Mutational analysis of a minibinder against a Faecalibacterium DUF2513 protein

The site on this target, a DUF2513 domain-containing protein from an unclassified Faecalibacterium, mixes aromatic and aliphatic side chains with charged ones, many of them on loops. A binder must cover the nonpolar groups without stranding the charges away from water. Every structure and binding outcome described here is computed, not measured.

Target sequence: MRINMDCIRDILLCIEENTGLHQMCFFISYADAGIQAALGEDTIPPKSYQVELESRYDRDDIIYNLKYCVESELVVAPGHFPAYQNWIADLTPKGHEFLAEIRDEGNWKKIKQACSKIGAVSMDIILEVSKSVLLAGFNSFLKMS

Starting 70-residue binder: SWERFLELSQEELARHEKAFGPDHPAVRLAREYVKEVEKERDNPFAPAYEFSDETYREMAQQLVASAFAQ

Structure prediction before any mutation:
Amino acid sequence: MRINMDCIRDILLCIEENTGLHQMCFFISYADAGIQAALGEDTIPPKSYQVELESRYDRDDIIYNLKYCVESELVVAPGHFPAYQNWIADLTPKGHEFLAEIRDEGNWKKIKQACSKIGAVSMDIILEVSKSVLLAGFNSFLKMS
Amino acid sequence: SWERFLELSQEELARHEKAFGPDHPAVRLAREYVKEVEKERDNPFAPAYEFSDETYREMAQQLVASAFAQ
């Protein structure tokens, strides 16, 4: 498995939309396991954002790319257990900065193209390329003035 | 709080122990997960949680159920 840049962007957008002071988000529900499944009890239905993300990516891809977000300090994870590995409480300041750089679809396409040309295979390189693309756009703006 | 999360996790574990028996492998794994929550309650550097009661109930259910998905 390898980094999927679109999956990372979708994960970060999801976290921004679905976390708050009193709410965390989690991407994989285990509600179909354990006593609720065995007893036929009502389970908590999957969140709409879980359904949306799983319509685009397999669970293993989501978990894999989320681990890169955690390791790169883009997001706040509460613990180290398997259950906590997909629970996210917030974006970090670094995560907000990166998301601001990649939110615009035009910038995002340029960042992906630059990463592909360089053969970028790590989050550190992707983060660095993102800043370079933003700077190039800013320099173009200054030349127009 | 960690205390509320621990309380709900212990309740959820007890329900699974009753249904599956205390020696079921997933119940034993879930007990280990609940012990890690207890360690975090006792950790002075653990972040303070102010989540809703509904959120803590979901977290407790997910914590224990995840042991059964292994």
């Amino acid at each position: 498995m390898r980094i999927n840049m679109d999956c990372i962007r979708d994960i970060l957008l999801c976290i921004e939309e679905n976390t708050g002071l009193h709410q965390m988000c989690f991407f994989i529900s285990y509600a179909d396991a354990g006593i609720q499944a065995a007893l036929g009890e009502d389970t908590i239905p999957p969140k709409s954002y879980q359904v949306e993300l799983e319509s685009r990516y397999d669970r293993d891809d989501i978990i894999y790319n989320l681990k890169y977000c955690v390791e790169s300090e883009l997001v706040v994870a509460p613990g180290h257990f398997p259950a906590y590995q997909n629970w996210i409480a917030d974006l970090t300041p670094k995560g907000h900065e990166f998301l601001a750089e990649i939110r615009d679809e035009g910038n995002w396409k340029k960042i992906k193209q630059a990463c592909s040309k360089i053969g970028a295979v790590s989050m550190d390189i992707i983060l660095e390329v993102s800043k370079s693309v933003l700077l190039a756009g800013f320099n173009s703006f200054l030349k127009m003035s | 709080s960690w205390e509320r999360f621990l309380e709900l996790s212990q309740e959820e574990l007890a329900r699974h122990e009753k249904a599956f028996g205390p020696d079921h492998p997933a119940v034993r794994l879930a007990r280990e997960y609940v012990k890690e929550v207890e360690k975090e309650r006792d950790n002075p550097f653990a972040p303070a949680y102010e989540f809703s009661d509904e959120t803590y109930r979901e977290m407790a259910q997910q914590l224990v159920a995840s042991a059964f998905a292994q």

In the starting model, binder helix 1 lies against target I35, and the loop carrying binder F51 and S52 runs along target H22 to M24. Helix 4 covers target M24, F26, Y30 and W87. Mutations are always in the binder, and each mutant is compared with the current lead, initially this design.

1. With H16F, the binder is predicted to bind as before. In helix 1, H16 touches target G34 and I35 and hydrogen-bonds to the I35 backbone. Phenylalanine cannot make that bond but packs against target I35 and L39, while binder F20 loses I35. The new nonpolar contact may simply offset these losses.

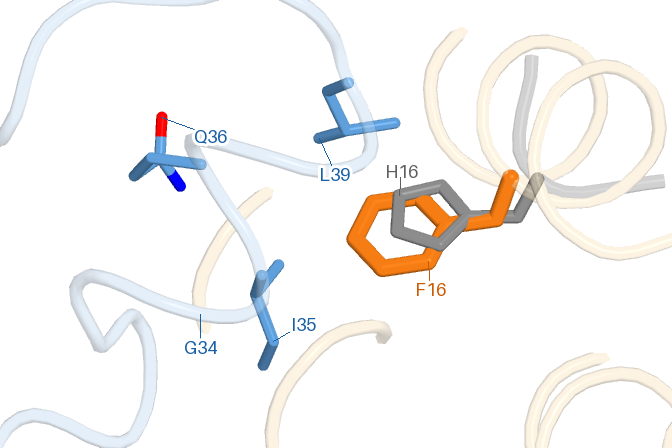
H16F beside target G34, I35 and L39, with the old side chain gray, the new one orange and target residues blue. Dashes in these pictures mark polar contacts in a single prediction; the text counts only contacts that most of the models share.

2. T55S/F68Y, both in helix 4, leaves the modelled complex about as stable. Threonine 55 grazes target H22, and the smaller serine grazes H22 and Q23. The ring at 68, now carrying a hydroxyl, moves from target G34 to I35. Both substitutions largely preserve the original chemistry.

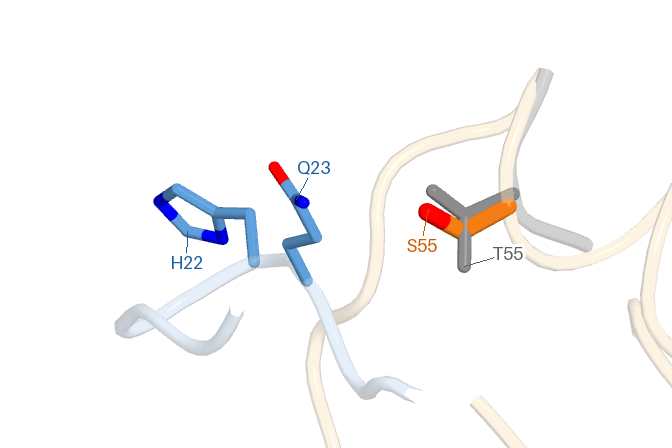
T55S beside target H22 and Q23.

3. After E50I/Q61E, predicted affinity is on a par with the current lead. Loop residue 50 hydrogen-bonds to target H22 through its backbone, so isoleucine keeps the bond and adds some packing on H22. In helix 4, Q61 only brushes target Q36 and I44, and glutamate brushes I44 alone.

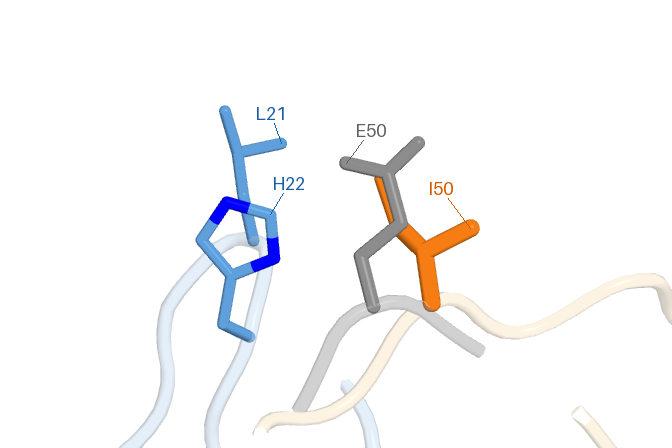
E50I beside target L21 and H22.

4. M59T/S66E gives a far worse predicted binder, with no reliable pose. In the current lead, M59 of helix 4 packs against target M24 and W87, and S66 against Y30. Short, branched threonine may leave a gap, and glutamate may put a charge against a nonpolar surface, but their effects cannot be separated.

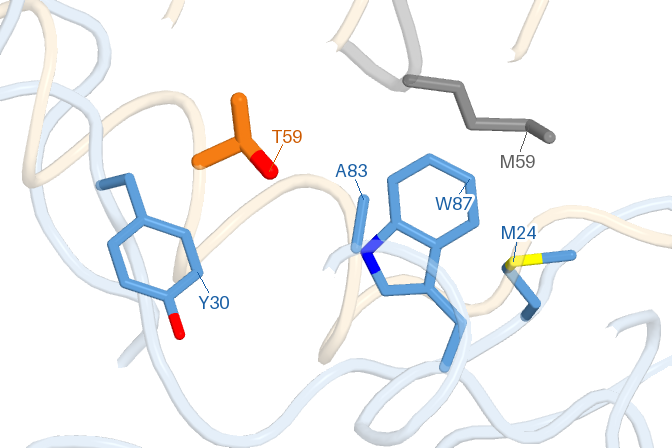
M59T, laid onto the earlier pose, with target M24, Y30, A83 and W87.

5. With A46F, the binder is expected to bind more tightly, and this mutant becomes the current lead. In helix 3, alanine makes no steady target contact, and phenylalanine only grazes target Y84. Nearby, however, binder E40 gains packing on target Y84, F45 on M24, and N43 a hydrogen bond to the P78 backbone. Binder Y49 releases target P78, and Q62 releases S29. The ring probably acts indirectly, by reseating its neighbors.

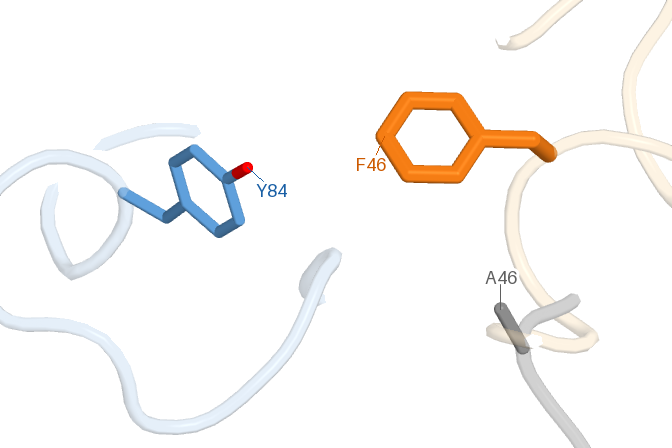
A46F beside target Y84, with the old binder laid onto the new pose.

6. A48D is predicted to destabilize the complex. This helix 3 alanine has no steady target contact, and aspartate hardly reaches target L21. Elsewhere, binder F5 and E40 lose target Y84, F45 picks it up, F46 meets M24, and H16 trades L39 for I35. Aspartate, a poor helix former, may disturb the segment in this background.

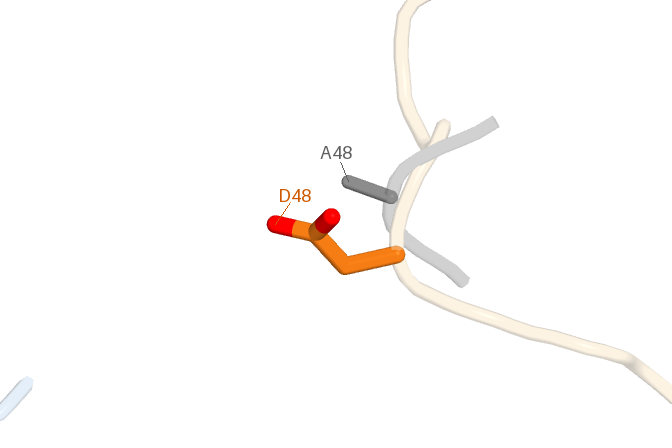
A48D, with no target residue close enough to be drawn.

7. After E50L, computed affinity roughly matches the current lead. Leucine retains the backbone hydrogen bond to target H22, as isoleucine did, suggesting that the main chain matters more here than the side chain.

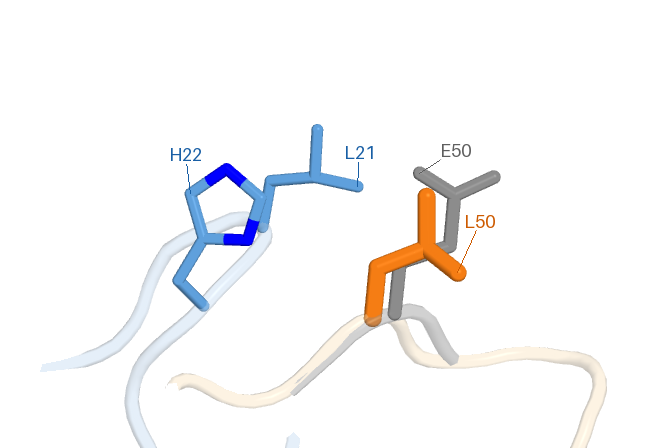
E50L beside target L21 and H22.

8. Q10K/A19E, both in helix 1, makes no appreciable change in predicted binding. Position 10 stays clear of the target. Alanine 19 skims target A38 and L39, and glutamate skims only A38. Binder H16 gains packing on target I35 while R15 loses its salt bridge to E41, changes that may cancel.

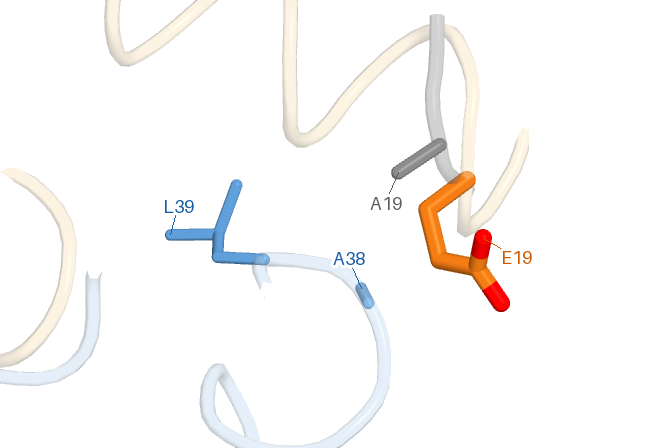
A19E beside target A38 and L39.

9. With F46K/M59W, the binder is modelled to bind about as before, though its pose shifts. Residue 46 grazes target P78 instead of Y84. Tryptophan 59 keeps methionine's contacts with target M24 and W87 and exchanges F26 for P78 and F81. Binder E40 gains target G79 and H80, and P47 gains V76, but F5 loses Y84 and W87, and Y33 loses F81. The larger ring seems to fit only with rearrangement, and F46 stays in the current lead.

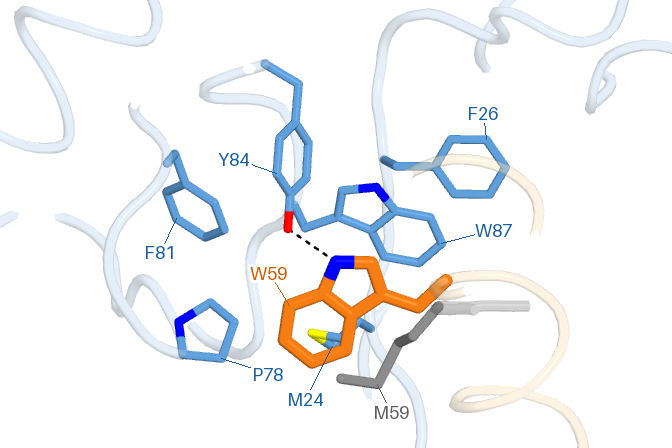
M59W among target M24, F26, P78, F81, Y84 and W87.

10. S66L leaves the predicted stability of the complex essentially unchanged. Leucine keeps serine's contact with target Y30 and extends to A83, but binder Q62 loses Y30. There is apparently room for a larger nonpolar group, without net benefit.

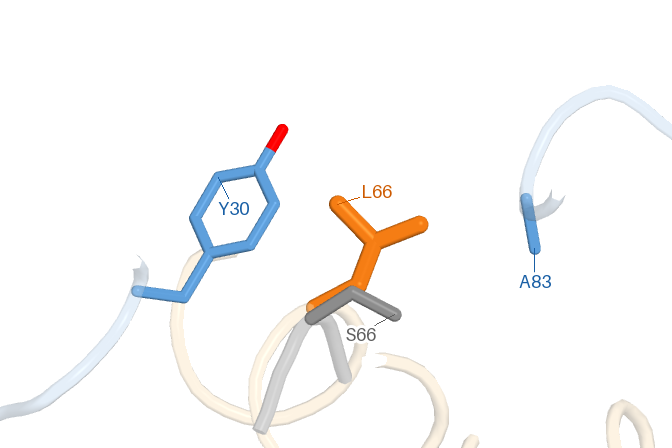
S66L beside target Y30 and A83.

11. After A19E/P47K, the binder shows a predicted gain in affinity, and both mutations are carried forward. Where alanine skimmed target A38 and L39, glutamate packs against I35 and L39, presumably through its methylene groups. Binder R15 gains target I35, and H16 leaves L39 to touch G34 and hydrogen-bond to the I35 backbone. Residue 47 makes no steady target contact before or after, although removing proline could relax helix 3. Since A19E brought no gain alongside Q10K, it cannot be credited alone.

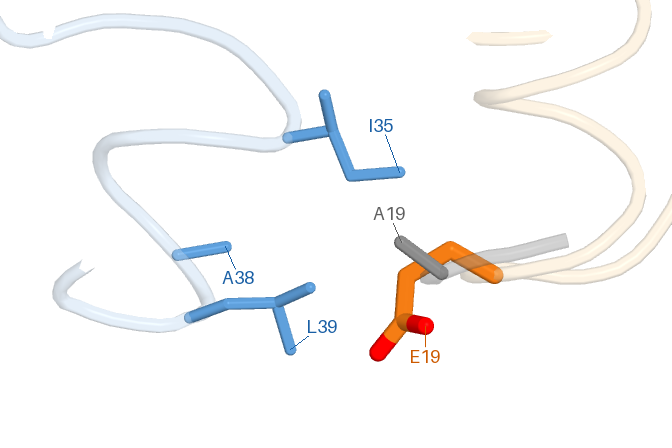
A19E beside target I35, A38 and L39.

12. E32A/R41K yields much the same computed binding. Neither position, in helix 2 and the following loop, contacts the target steadily in either form. One charge is removed and the other conserved, both apparently outside the interface.

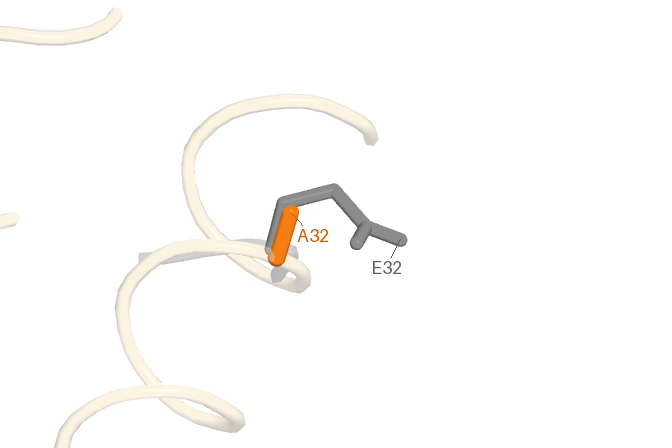
E32A, with no target residue near enough to show.

13. With H24R, the binder is expected to hold the target as before. In the loop after helix 1, neither histidine nor the longer, cationic arginine finds a steady target partner.

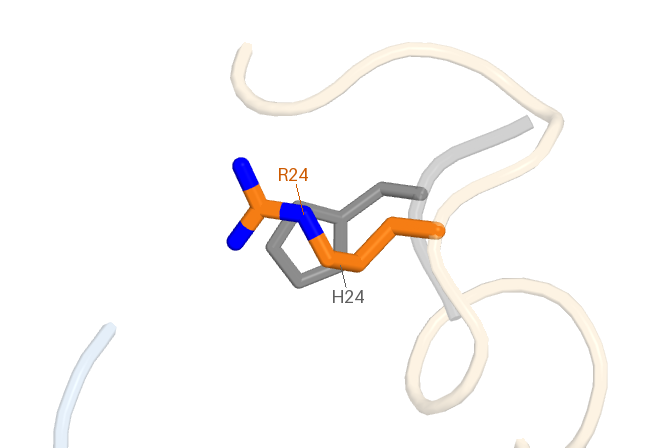
H24R, with no target residue within drawing range.

14. R41K alone leaves the modelled complex as stable as that of the current lead. Lysine preserves the positive charge and, like arginine, makes no lasting target contact.

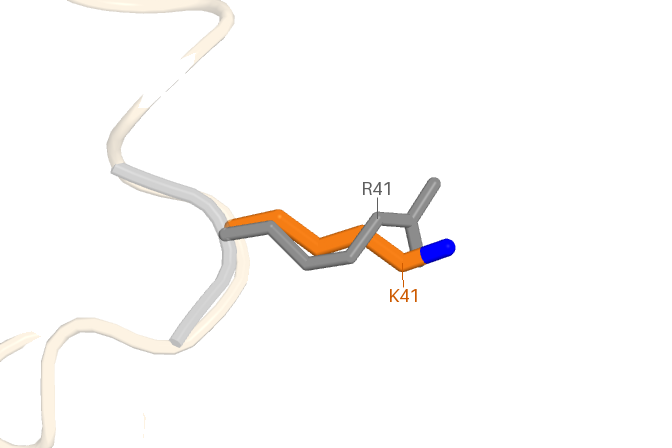
R41K, with no target residue close enough to appear.

15. After E40Y, the binder shows a predicted loss of affinity. This loop glutamate packs against target Y84, whereas tyrosine merely grazes F81. Binder Y49 also loses its hydrogen bond to target D90, although Q62 gains one to W87. The rigid ring may be unable to lie along Y84 as the flexible glutamate does.

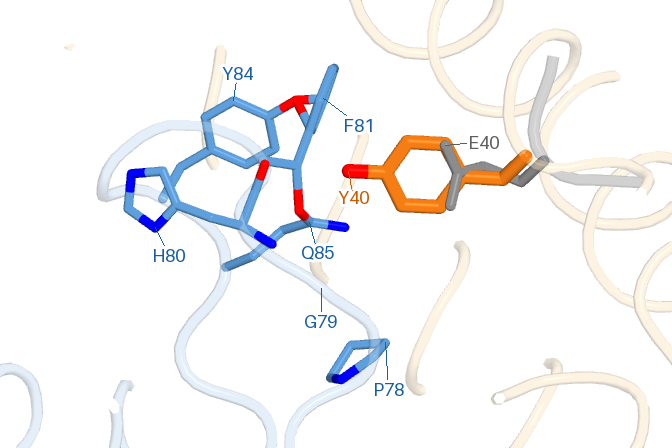
E40Y near target P78, F81 and Y84.

16. S52L/E58R is predicted to be a much worse binder, and no dependable pose emerges. In the current lead, loop residue S52 shares a backbone-to-backbone hydrogen bond with target H22, while E58 of helix 4 packs on target F26 and forms a salt bridge with target K47. Arginine would replace that attraction with repulsion, and leucine might distort the loop. Either or both could be responsible.

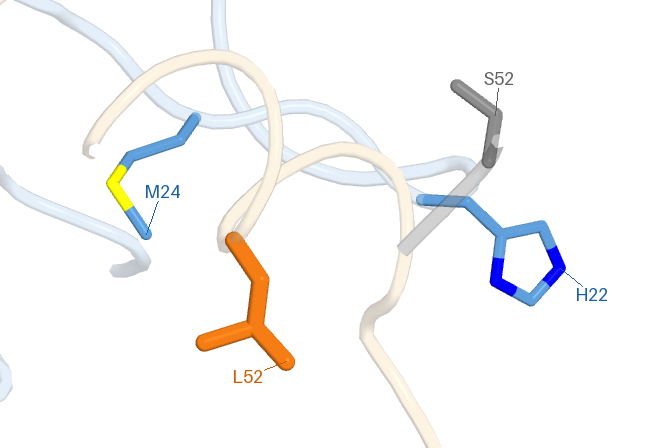
S52L, laid onto the earlier pose, with target H22 and M24.

17. With R41K/A48D, predicted binding stays about the same, and neither position contacts the target steadily before or after. A48D was unfavorable in mutant 6, so its cost seems to depend on context, which now includes binder E19, K41 and K47.

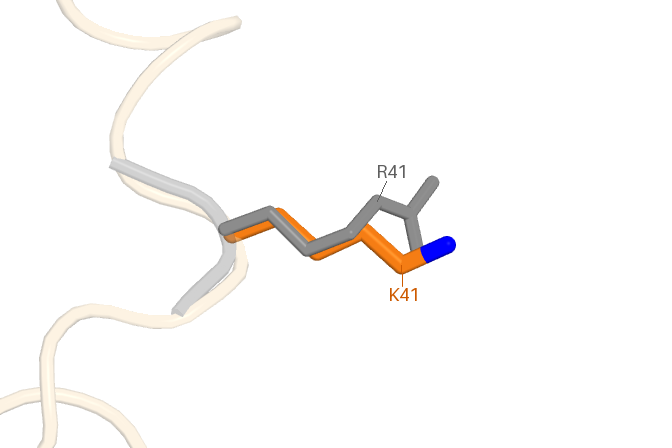
R41K in the double mutant, with no target residue near enough to draw.

18. H24R/A26G is predicted to stabilize the complex and becomes the current lead. Residue 24, previously out of contact, now brushes target A38, while residue 26 in helix 2 stays clear. Binder H16 gives up target G34 and the I35 backbone to pack on and hydrogen-bond to D42. Binder R15 loses target I35, and E19 comes close to the like-charged D42. Because H24R alone was neutral, glycine seems necessary, by itself or with arginine, perhaps by letting helix 1 settle differently.

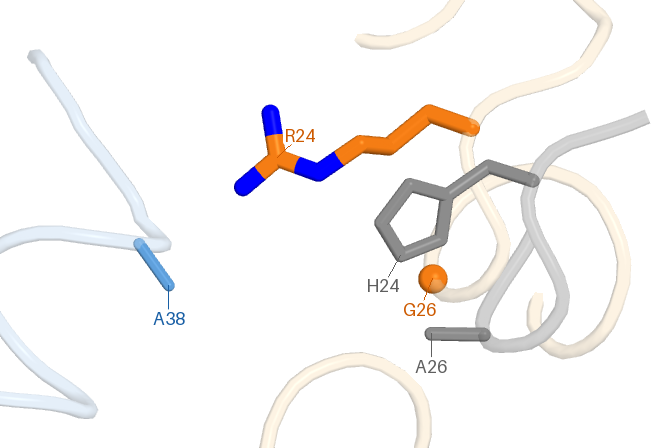
H24R/A26G with target A38.

The best design is mutant 18, which carries A19E/H24R/A26G/A46F/P47K. It has a confidently modelled interface and is predicted to bind far better than the starting design.

Final sequence: SWERFLELSQEELARHEKEFGPDRPGVRLAREYVKEVEKERDNPFFKAYEFSDETYREMAQQLVASAFAQ

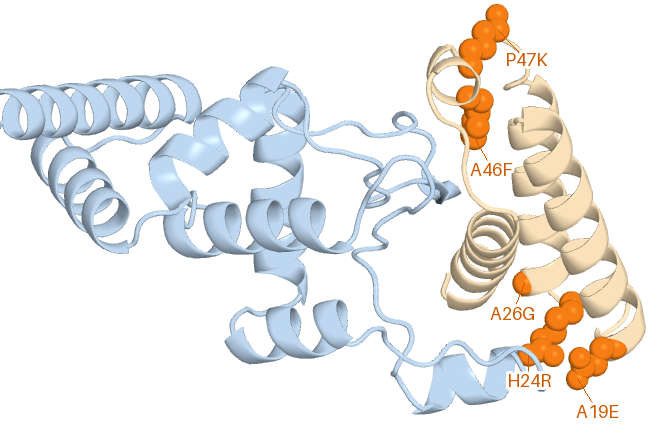
The final complex, with the target pale blue, the binder pale orange and side chains that differ from the start as orange spheres.

The predictions favor a broad nonpolar core. Binder F45, Y49 and F51 together cover target M24, V76, P78 and A89, while M59 and Q62 lie against F26 and W87. Position 59 appears to need a large hydrophobic side chain. At the edges, binder Y33 and E36 meet target F81, flexible E40 meets Y84, and A65, F68 and A69 cover Y30, I35, A38 and L39.

Polar contacts frame this core. The models favor an acid at binder 58 for target K47, a tyrosine at 49 for D90, and a cation at 15 and a hydrogen-bonding group at 16 for D42, although binder E12 and E19 remain near that like charge. The S52 backbone and T55 engage target H22, and N43 engages the P78 backbone.

The predictions argue against tyrosine at 40, M59T/S66E, S52L/E58R and, in one background, aspartate at 48. Added hydrophobicity at 16, 50 or 66 brings no computed gain. Every favorable step instead changes residues that had little or no target contact, suggesting that this site rewards better seating of the groups already facing it.